User: The target is a transcriptional repressor from Bacteroidota: MSAIDQTLKIHGLRSTFFRNQVLEIFHKSDYALSLSDIEDYLKEFDRITLYRTLKSFEEKGLIHKISDNTGITKYAACESACSEDHHHHQHVHFHCEMCLKSYCIDVAAVPNVVIPEGYKIFSKEMLLKGICKDCSHKK

The starting minibinder has 85 residues: NLERKYRMIMNVESMIKRGNFRRALRALKRYAEQLGDRRDARYFVEEAIDMMEDYLDEIEDDPRLRRRLRRALRRARRFLRRFQN

This is the structural model for those sequences.
Amino acid sequence: MSAIDQTLKIHGLRSTFFRNQVLEIFHKSDYALSLSDIEDYLKEFDRITLYRTLKSFEEKGLIHKISDNTGITKYAACESACSEDHHHHQHVHFHCEMCLKSYCIDVAAVPNVVIPEGYKIFSKEMLLKGICKDCSHKK
Amino acid sequence: NLERKYRMIMNVESMIKRGNFRRALRALKRYAEQLGDRRDARYFVEEAIDMMEDYLDEIEDDPRLRRRLRRALRRARRFLRRFQN
Repeated sequence: MSAIDQTLKIHGLRSTFFRNQVLEIFHKSDYALSLSDIEDYLKEFDRITLYRTLKSFEEKGLIHKISDNTGITKYAACESACSEDHHHHQHVHFHCEMCLKSYCIDVAAVPNVVIPEGYKIFSKEMLLKGICKDCSHKK
Repeated sequence: NLERKYRMIMNVESMIKRGNFRRALRALKRYAEQLGDRRDARYFVEEAIDMMEDYLDEIEDDPRLRRRLRRALRRARRFLRRFQN
């Protein structure tokens, strides 16, 4: 049983060839992927199947949407943040203004903030914009 | 068109999740014929089979429902063979 097969099973998904293909794309990527990015990796696919696969992956906590304020929906695999557990609704996202890639920074924590009594926080997100590691090293 | 195909598959999913497997099979067959294109119809039927297999894994304490779904799966798989060559 491959690592991809085990990951799918652990998250409550039946393993299929297509689900393995898509999840592998996310595991090989260091940055968030748009639908168009994923389609470019796939040679032959059905768009309805892809859309439903991404929805299933999001619902089961294998991927999550990135908030990068670009108007383009992007997804990232997140090893430590699972949507199944409400305690993991804290995400730090980074958008590179040079290469336009976006990242989920798993090791960073969203700061705690003091808010007025009577408010309930269900999730926190932080968006950082700047120059990513790869672009900082290019000439 | 892609939006039409999406609505068709969502209708089939709804019928499956409500346990209306006979209705789901009838709709599946009708929609596959309406698509016209053999490859589109094949993908559509394959997606519906995947939905049934996924739902089967969700059912844990209802042997009669599982048996009915397995029967529907056999019928859907038989139907799929029409598009596999």

Where do they meet?

Advisor: All structures and binding effects here are computed, not measured. The binder's helix 1 lies against target Arg47, Ile48 and Tyr51. Its helix 3 offers acidic side chains to target Arg14, Arg19 and Arg52, and also reaches the loop at Glu44 to Asp46.

User: Would binder Asp54→Glu make binding worse or better?

Advisor: Far worse, by prediction. Asp54, on helix 3, forms salt bridges with target Arg14 and Arg19, and the mutant has no reliable docked structure. The charge is unchanged, so side-chain length probably matters.

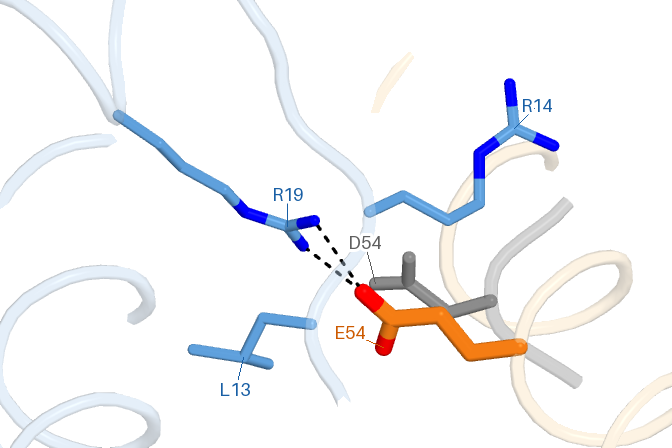
Asp54→Glu near target Arg14 and Arg19, with the old side chain gray, the new one orange and target residues blue. Only one of the repeated predictions is pictured each time, with dashes for its possible hydrogen bonds; the text goes by what most predictions agree on, which may be fewer bonds.

User: Does binding survive Met51→Phe intact?

Advisor: No, predicted binding weakens sharply. Met51, on helix 3, rests against target Arg52. With Phe, the binder cannot be placed confidently, perhaps because a rigid ring needs too much room.

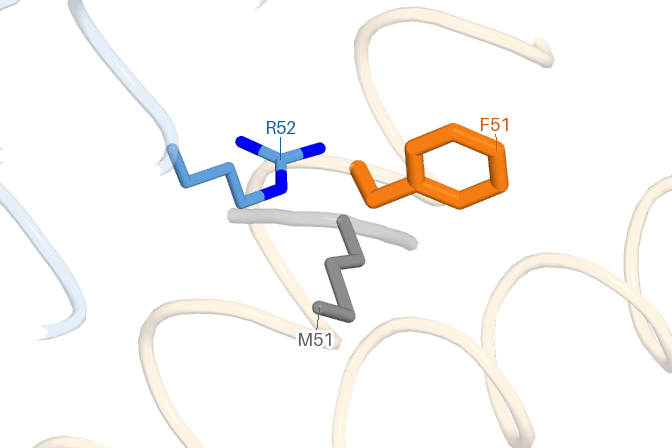
Met51→Phe beside target Arg52.

User: Would Asp50→Glu hurt the binder's grip?

Advisor: Yes, it is expected to weaken it. Asp50 holds target Arg14 through a salt bridge and a backbone hydrogen bond, while the longer Glu only grazes Arg14, Thr16 and Arg19. Binder Tyr43 also loses its hydrogen bond to target Glu44.

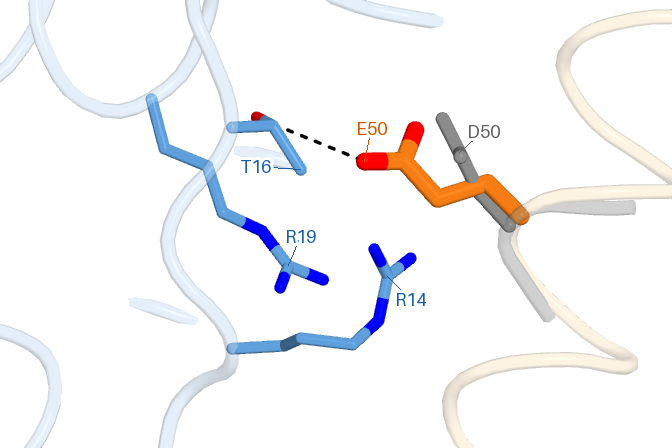
Asp50→Glu with target Arg14, Thr16 and Arg19.

User: Should I anticipate that Tyr6→Arg binds less well than the best design so far?

Advisor: Yes, much weaker binding is predicted. On helix 1, Tyr6 packs against target Ile48 and Tyr51, and the mutant yields no trustworthy complex. A charged chain is probably a poor replacement for a ring on this hydrophobic patch.

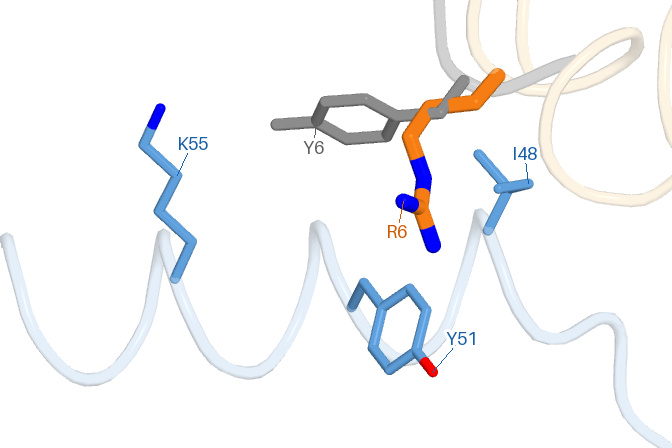
Tyr6→Arg near target Ile48, Tyr51 and Lys55.

User: What's the verdict on Lys5→Arg?

Advisor: Favorable: stronger predicted binding. Lys5 only brushes target Ile48, whereas Arg packs against it and forms a salt bridge with target Asp46, plausibly through its longer reach. This becomes the best design so far.

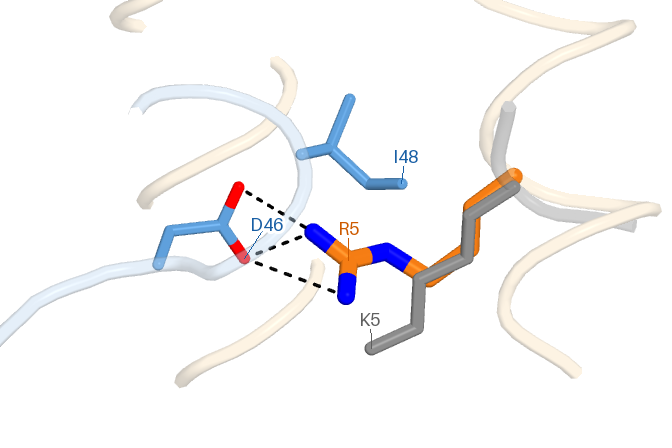
Lys5→Arg with target Asp46 and Ile48.

User: Would Glu53→Tyr make that design worse or better?

Advisor: Worse, the predictions say. Tyr keeps Glu53's packing against target Arg14 but not its salt bridge, and binder Asp50 loses its backbone hydrogen bond to that arginine. The ring may disturb the arrangement around Arg14.

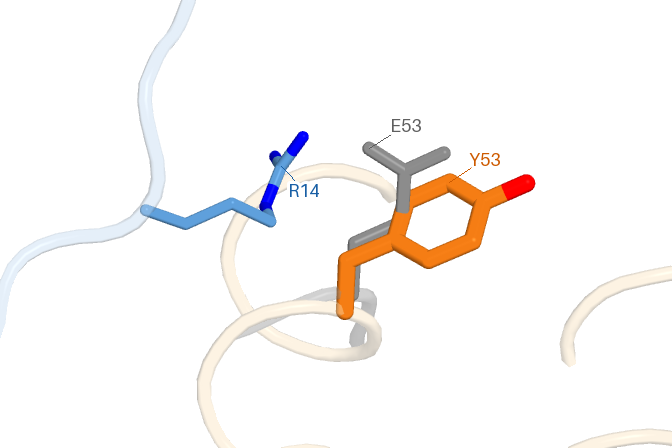
Glu53→Tyr beside target Arg14.

User: Does binding come through Tyr43→Leu intact?

Advisor: No, it is predicted to weaken. In this design, Tyr43 on helix 3 lies against target Phe45 and Asp46. Leu reaches only Asp46, suggesting that the ring covers this loop better.

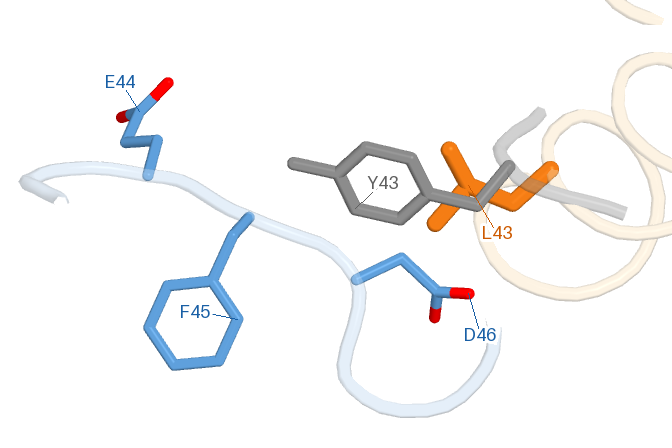
Tyr43→Leu near target Glu44, Phe45 and Asp46.

User: Would Glu47→Met loosen the grip?

Advisor: Yes, modelled binding weakens. Binder Glu47 hydrogen-bonds to target Thr49 and forms a salt bridge with Arg52. Met merely packs against target Ile48 and Thr49, so this spot seems to need a polar group.

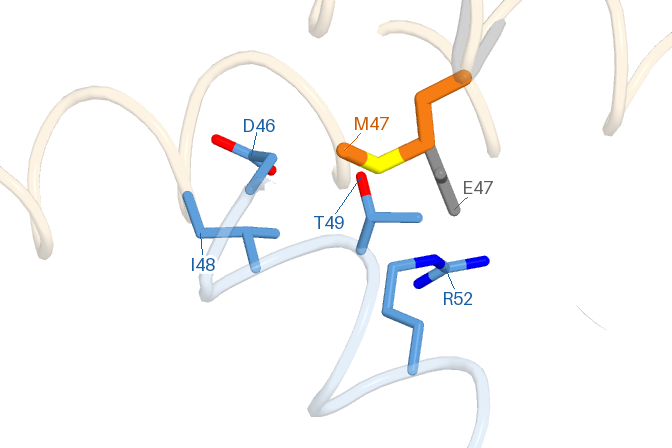
Glu47→Met with target Ile48, Thr49 and Arg52.

User: Would one expect Tyr43→Asn to bind less well?

Advisor: Yes, weaker binding is anticipated. Asn gains a hydrogen bond to target Asp46, and binder Ile9 now meets target Arg52, but the contact with Phe45 goes. As with Leu, a smaller side chain apparently cannot replace the ring.

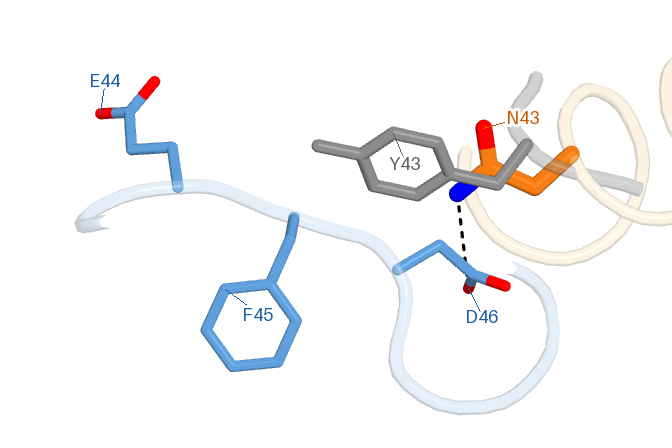
Tyr43→Asn near target Glu44, Phe45 and Asp46.

User: And the verdict on Glu53→Ser?

Advisor: Indifferent: no real change is predicted, and Glu stays. Ser still touches target Arg14 without a salt bridge. That bridge therefore looks dispensable, and the trouble with Tyr was more likely its bulk.

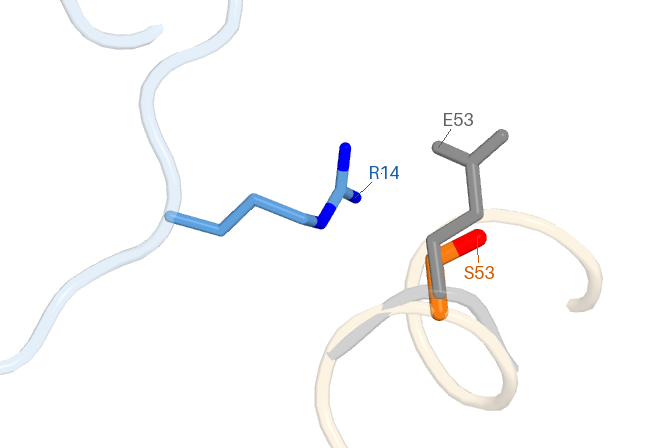
Glu53→Ser beside target Arg14.

User: With Arg5 now in place, is Asp54→Glu worse or better?

Advisor: Far worse again, as computed. Glu keeps the salt bridge to target Arg19 but only packs against Arg14. Hydrogen bonds from binder Glu47 to Thr49 and from Asp50 to Arg14 also vanish, suggesting that the extra length unsettles helix 3's fit.

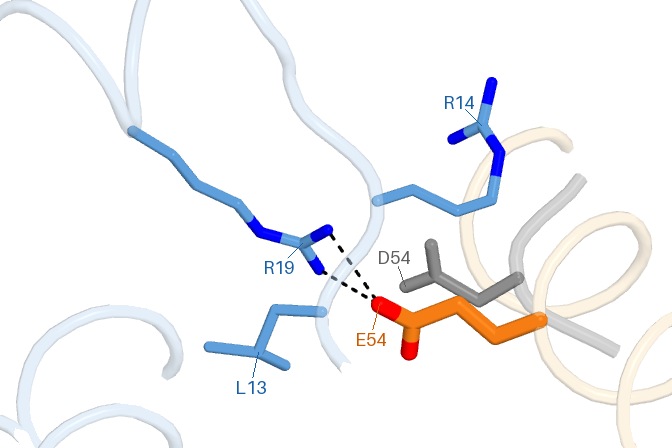
Asp54→Glu with target Leu13, Arg14 and Arg19.

User: Does binding survive Glu47→Asn?

Advisor: Yes, and it is predicted to improve. Asn keeps Glu's contacts with target Thr49 and hydrogen-bonds to Asp46 and Arg52, although Arg52 loses its salt bridges to binder residues 47 and 13. An amide both donates and accepts hydrogen bonds, which probably suits a spot between opposite charges. This is now the best design so far.

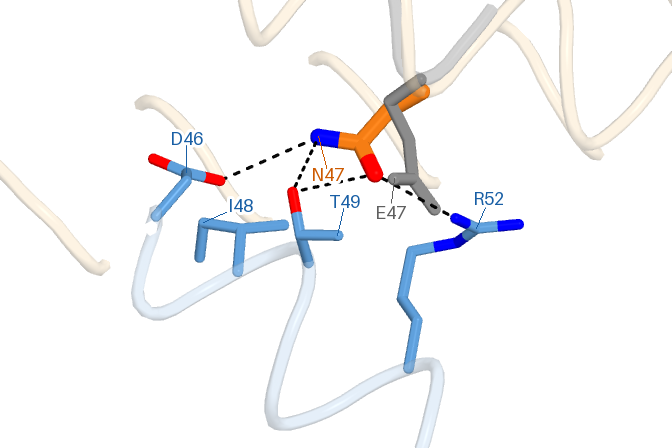
Glu47→Asn with target Asp46, Thr49 and Arg52.

User: Would Leu2→Ile + Tyr43→Arg + Asp54→Asn hurt the grip?

Advisor: Yes, severely, by prediction. Beforehand, Leu2 packs against target Arg47 and Ile48, Tyr43 contacts Glu44 and Asp46, and Asp54 pairs with Arg14 and Arg19. The mutant has no dependable binding arrangement. Losing Asp54's charge is a plausible cause, but no single substitution can be blamed.

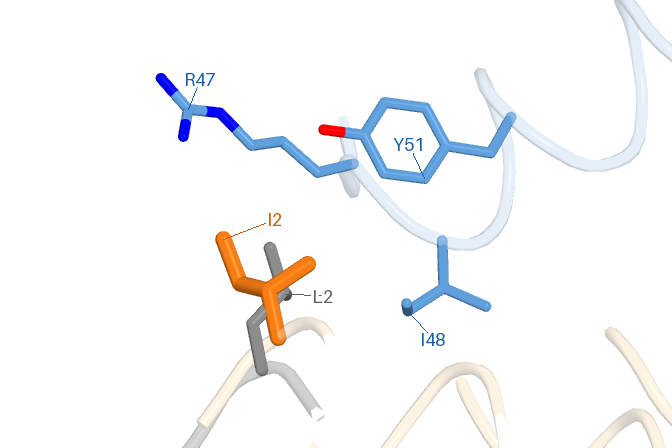
Leu2→Ile near target Arg47, Ile48 and Tyr51.

User: Should Arg42→Glu be expected to bind less well?

Advisor: No, comparable binding is expected, and Arg stays. Arg42, on helix 3, only skims target Glu44, and Glu makes no lasting contact. The position seems too peripheral for charge reversal to matter.

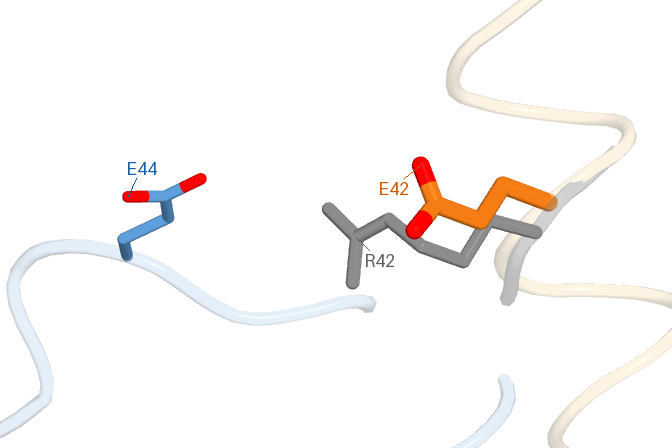
Arg42→Glu near target Glu44.

User: What's the verdict on Glu53→Phe?

Advisor: Unfavorable: weaker predicted binding. Phe packs against target Arg14 without the salt bridge. Since Ser is tolerated and Tyr is not, aromatic bulk is the likelier problem.

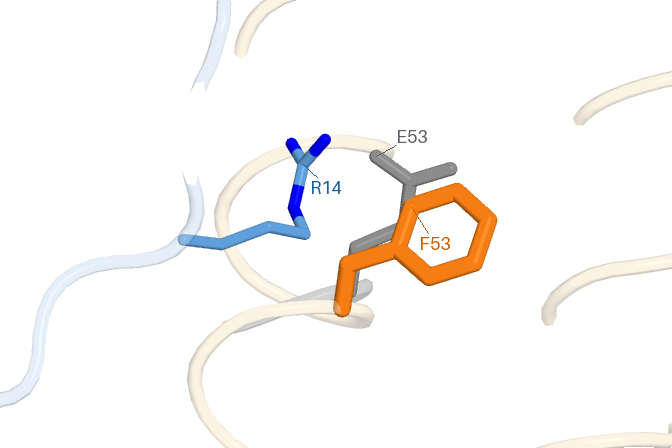
Glu53→Phe beside target Arg14.

User: Would Ile9→Phe make binding worse or better?

Advisor: Neither, by prediction, so Ile stays. On helix 1, Ile9 grazes target Ile48, while Phe packs against Arg52. Binder Asp50 gains salt bridges to Arg19 and Arg52, but Met51 loses contact with Arg52 and Tyr43 loses its hydrogen bond to Glu44. These changes may cancel out.

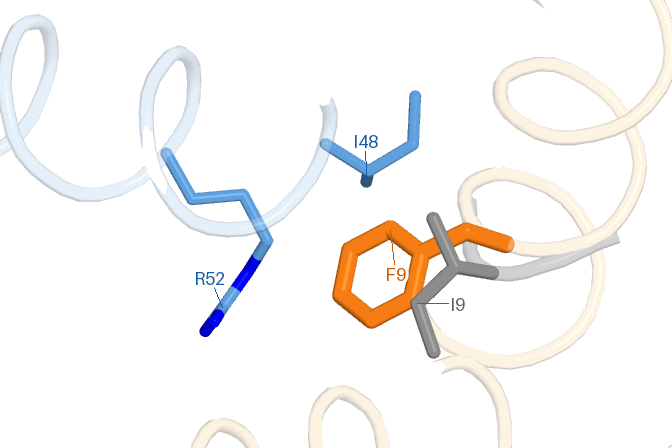
Ile9→Phe with target Ile48 and Arg52.

User: Does binding survive Leu2→Phe + Met51→Ile + Asp57→Trp intact?

Advisor: Yes, and predicted binding improves. Phe2 adds target Tyr51 to Leu's contacts with Arg47 and Ile48, while Ile51 packs against Arg52 as Met did. Where Asp57 on helix 3 hardly reached target Arg14, Trp covers Gly12, Leu13 and Arg14. Binder Asp50 also gains a salt bridge to Arg52. The credit cannot be divided from this mutant, and all three substitutions enter the best design so far.

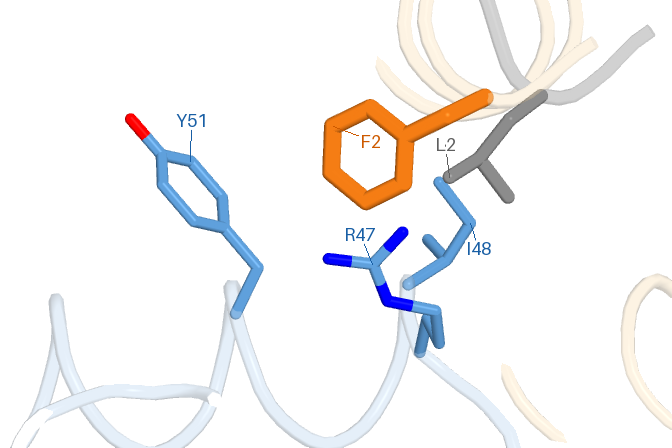
Leu2→Phe with target Arg47, Ile48 and Tyr51.

User: Would Trp57→Glu hurt the grip?

Advisor: No, modelled binding holds about steady, and Trp stays. Glu still packs against target Arg14 but leaves Gly12 and Leu13. The ring's wider coverage thus seems unnecessary for the preceding gain.

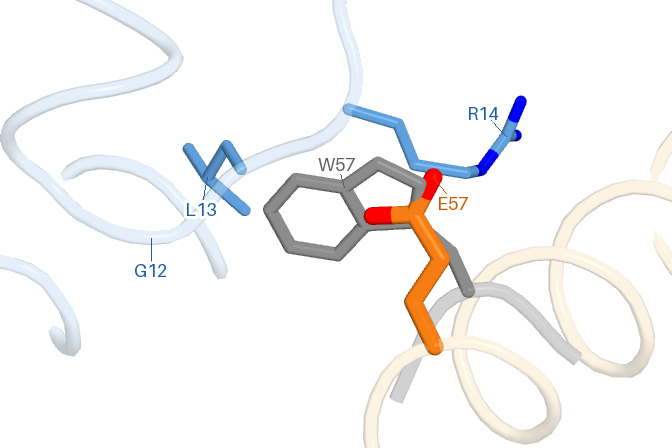
Trp57→Glu with target Gly12, Leu13 and Arg14.

User: Would one anticipate weaker binding from Asp54→Tyr?

Advisor: Yes, far weaker binding is predicted, with no credible docking. A large neutral ring cannot reproduce Asp's salt bridges to target Arg14 and Arg19. Together with Glu, this suggests the position needs both shortness and negative charge.

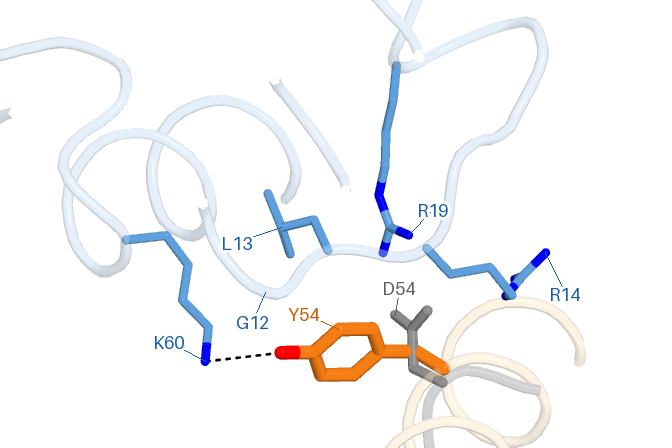
Asp54→Tyr near target Arg14, Arg19 and Lys60.

User: Which design is best overall?

Advisor: The one carrying Leu2→Phe + Lys5→Arg + Glu47→Asn + Met51→Ile + Asp57→Trp. It has a confidently modelled interface and is predicted to bind far better than the starting design.

Its sequence is: NFERRYRMIMNVESMIKRGNFRRALRALKRYAEQLGDRRDARYFVENAIDIMEDYLWEIEDDPRLRRRLRRALRRARRFLRRFQN

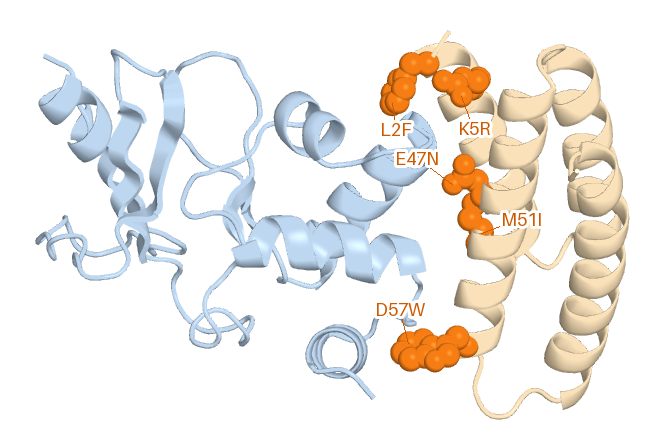
The whole final complex, with the target pale blue, the binder pale orange and side chains that differ from the start as orange spheres.

User: What does this target want from a binder?

Advisor: On helix 3, the predictions favor short acids, Asp50 and Asp54, facing the target's Arg14, Arg19 and Arg52. They favor an amide at binder position 47, hydrogen-bonding to target Asp46, Thr49 and Arg52, and Tyr43 over the Asp46 loop. Position 51 accommodates Met or Ile against Arg52.

On helix 1, they favor Tyr6 on the target's Ile48 and Tyr51 patch, and Arg5 reaching Asp46. Phe2 fits that patch too, though its own contribution is not isolated. Binder positions 9, 42 and 57 tolerate the alternatives tried, and 53 accepts Ser.

The changes they disfavor are lengthening Asp50 or Asp54, putting aromatic rings at 51, 53 or 54, replacing Tyr6 with Arg, shrinking Tyr43, and placing nonpolar Met at 47.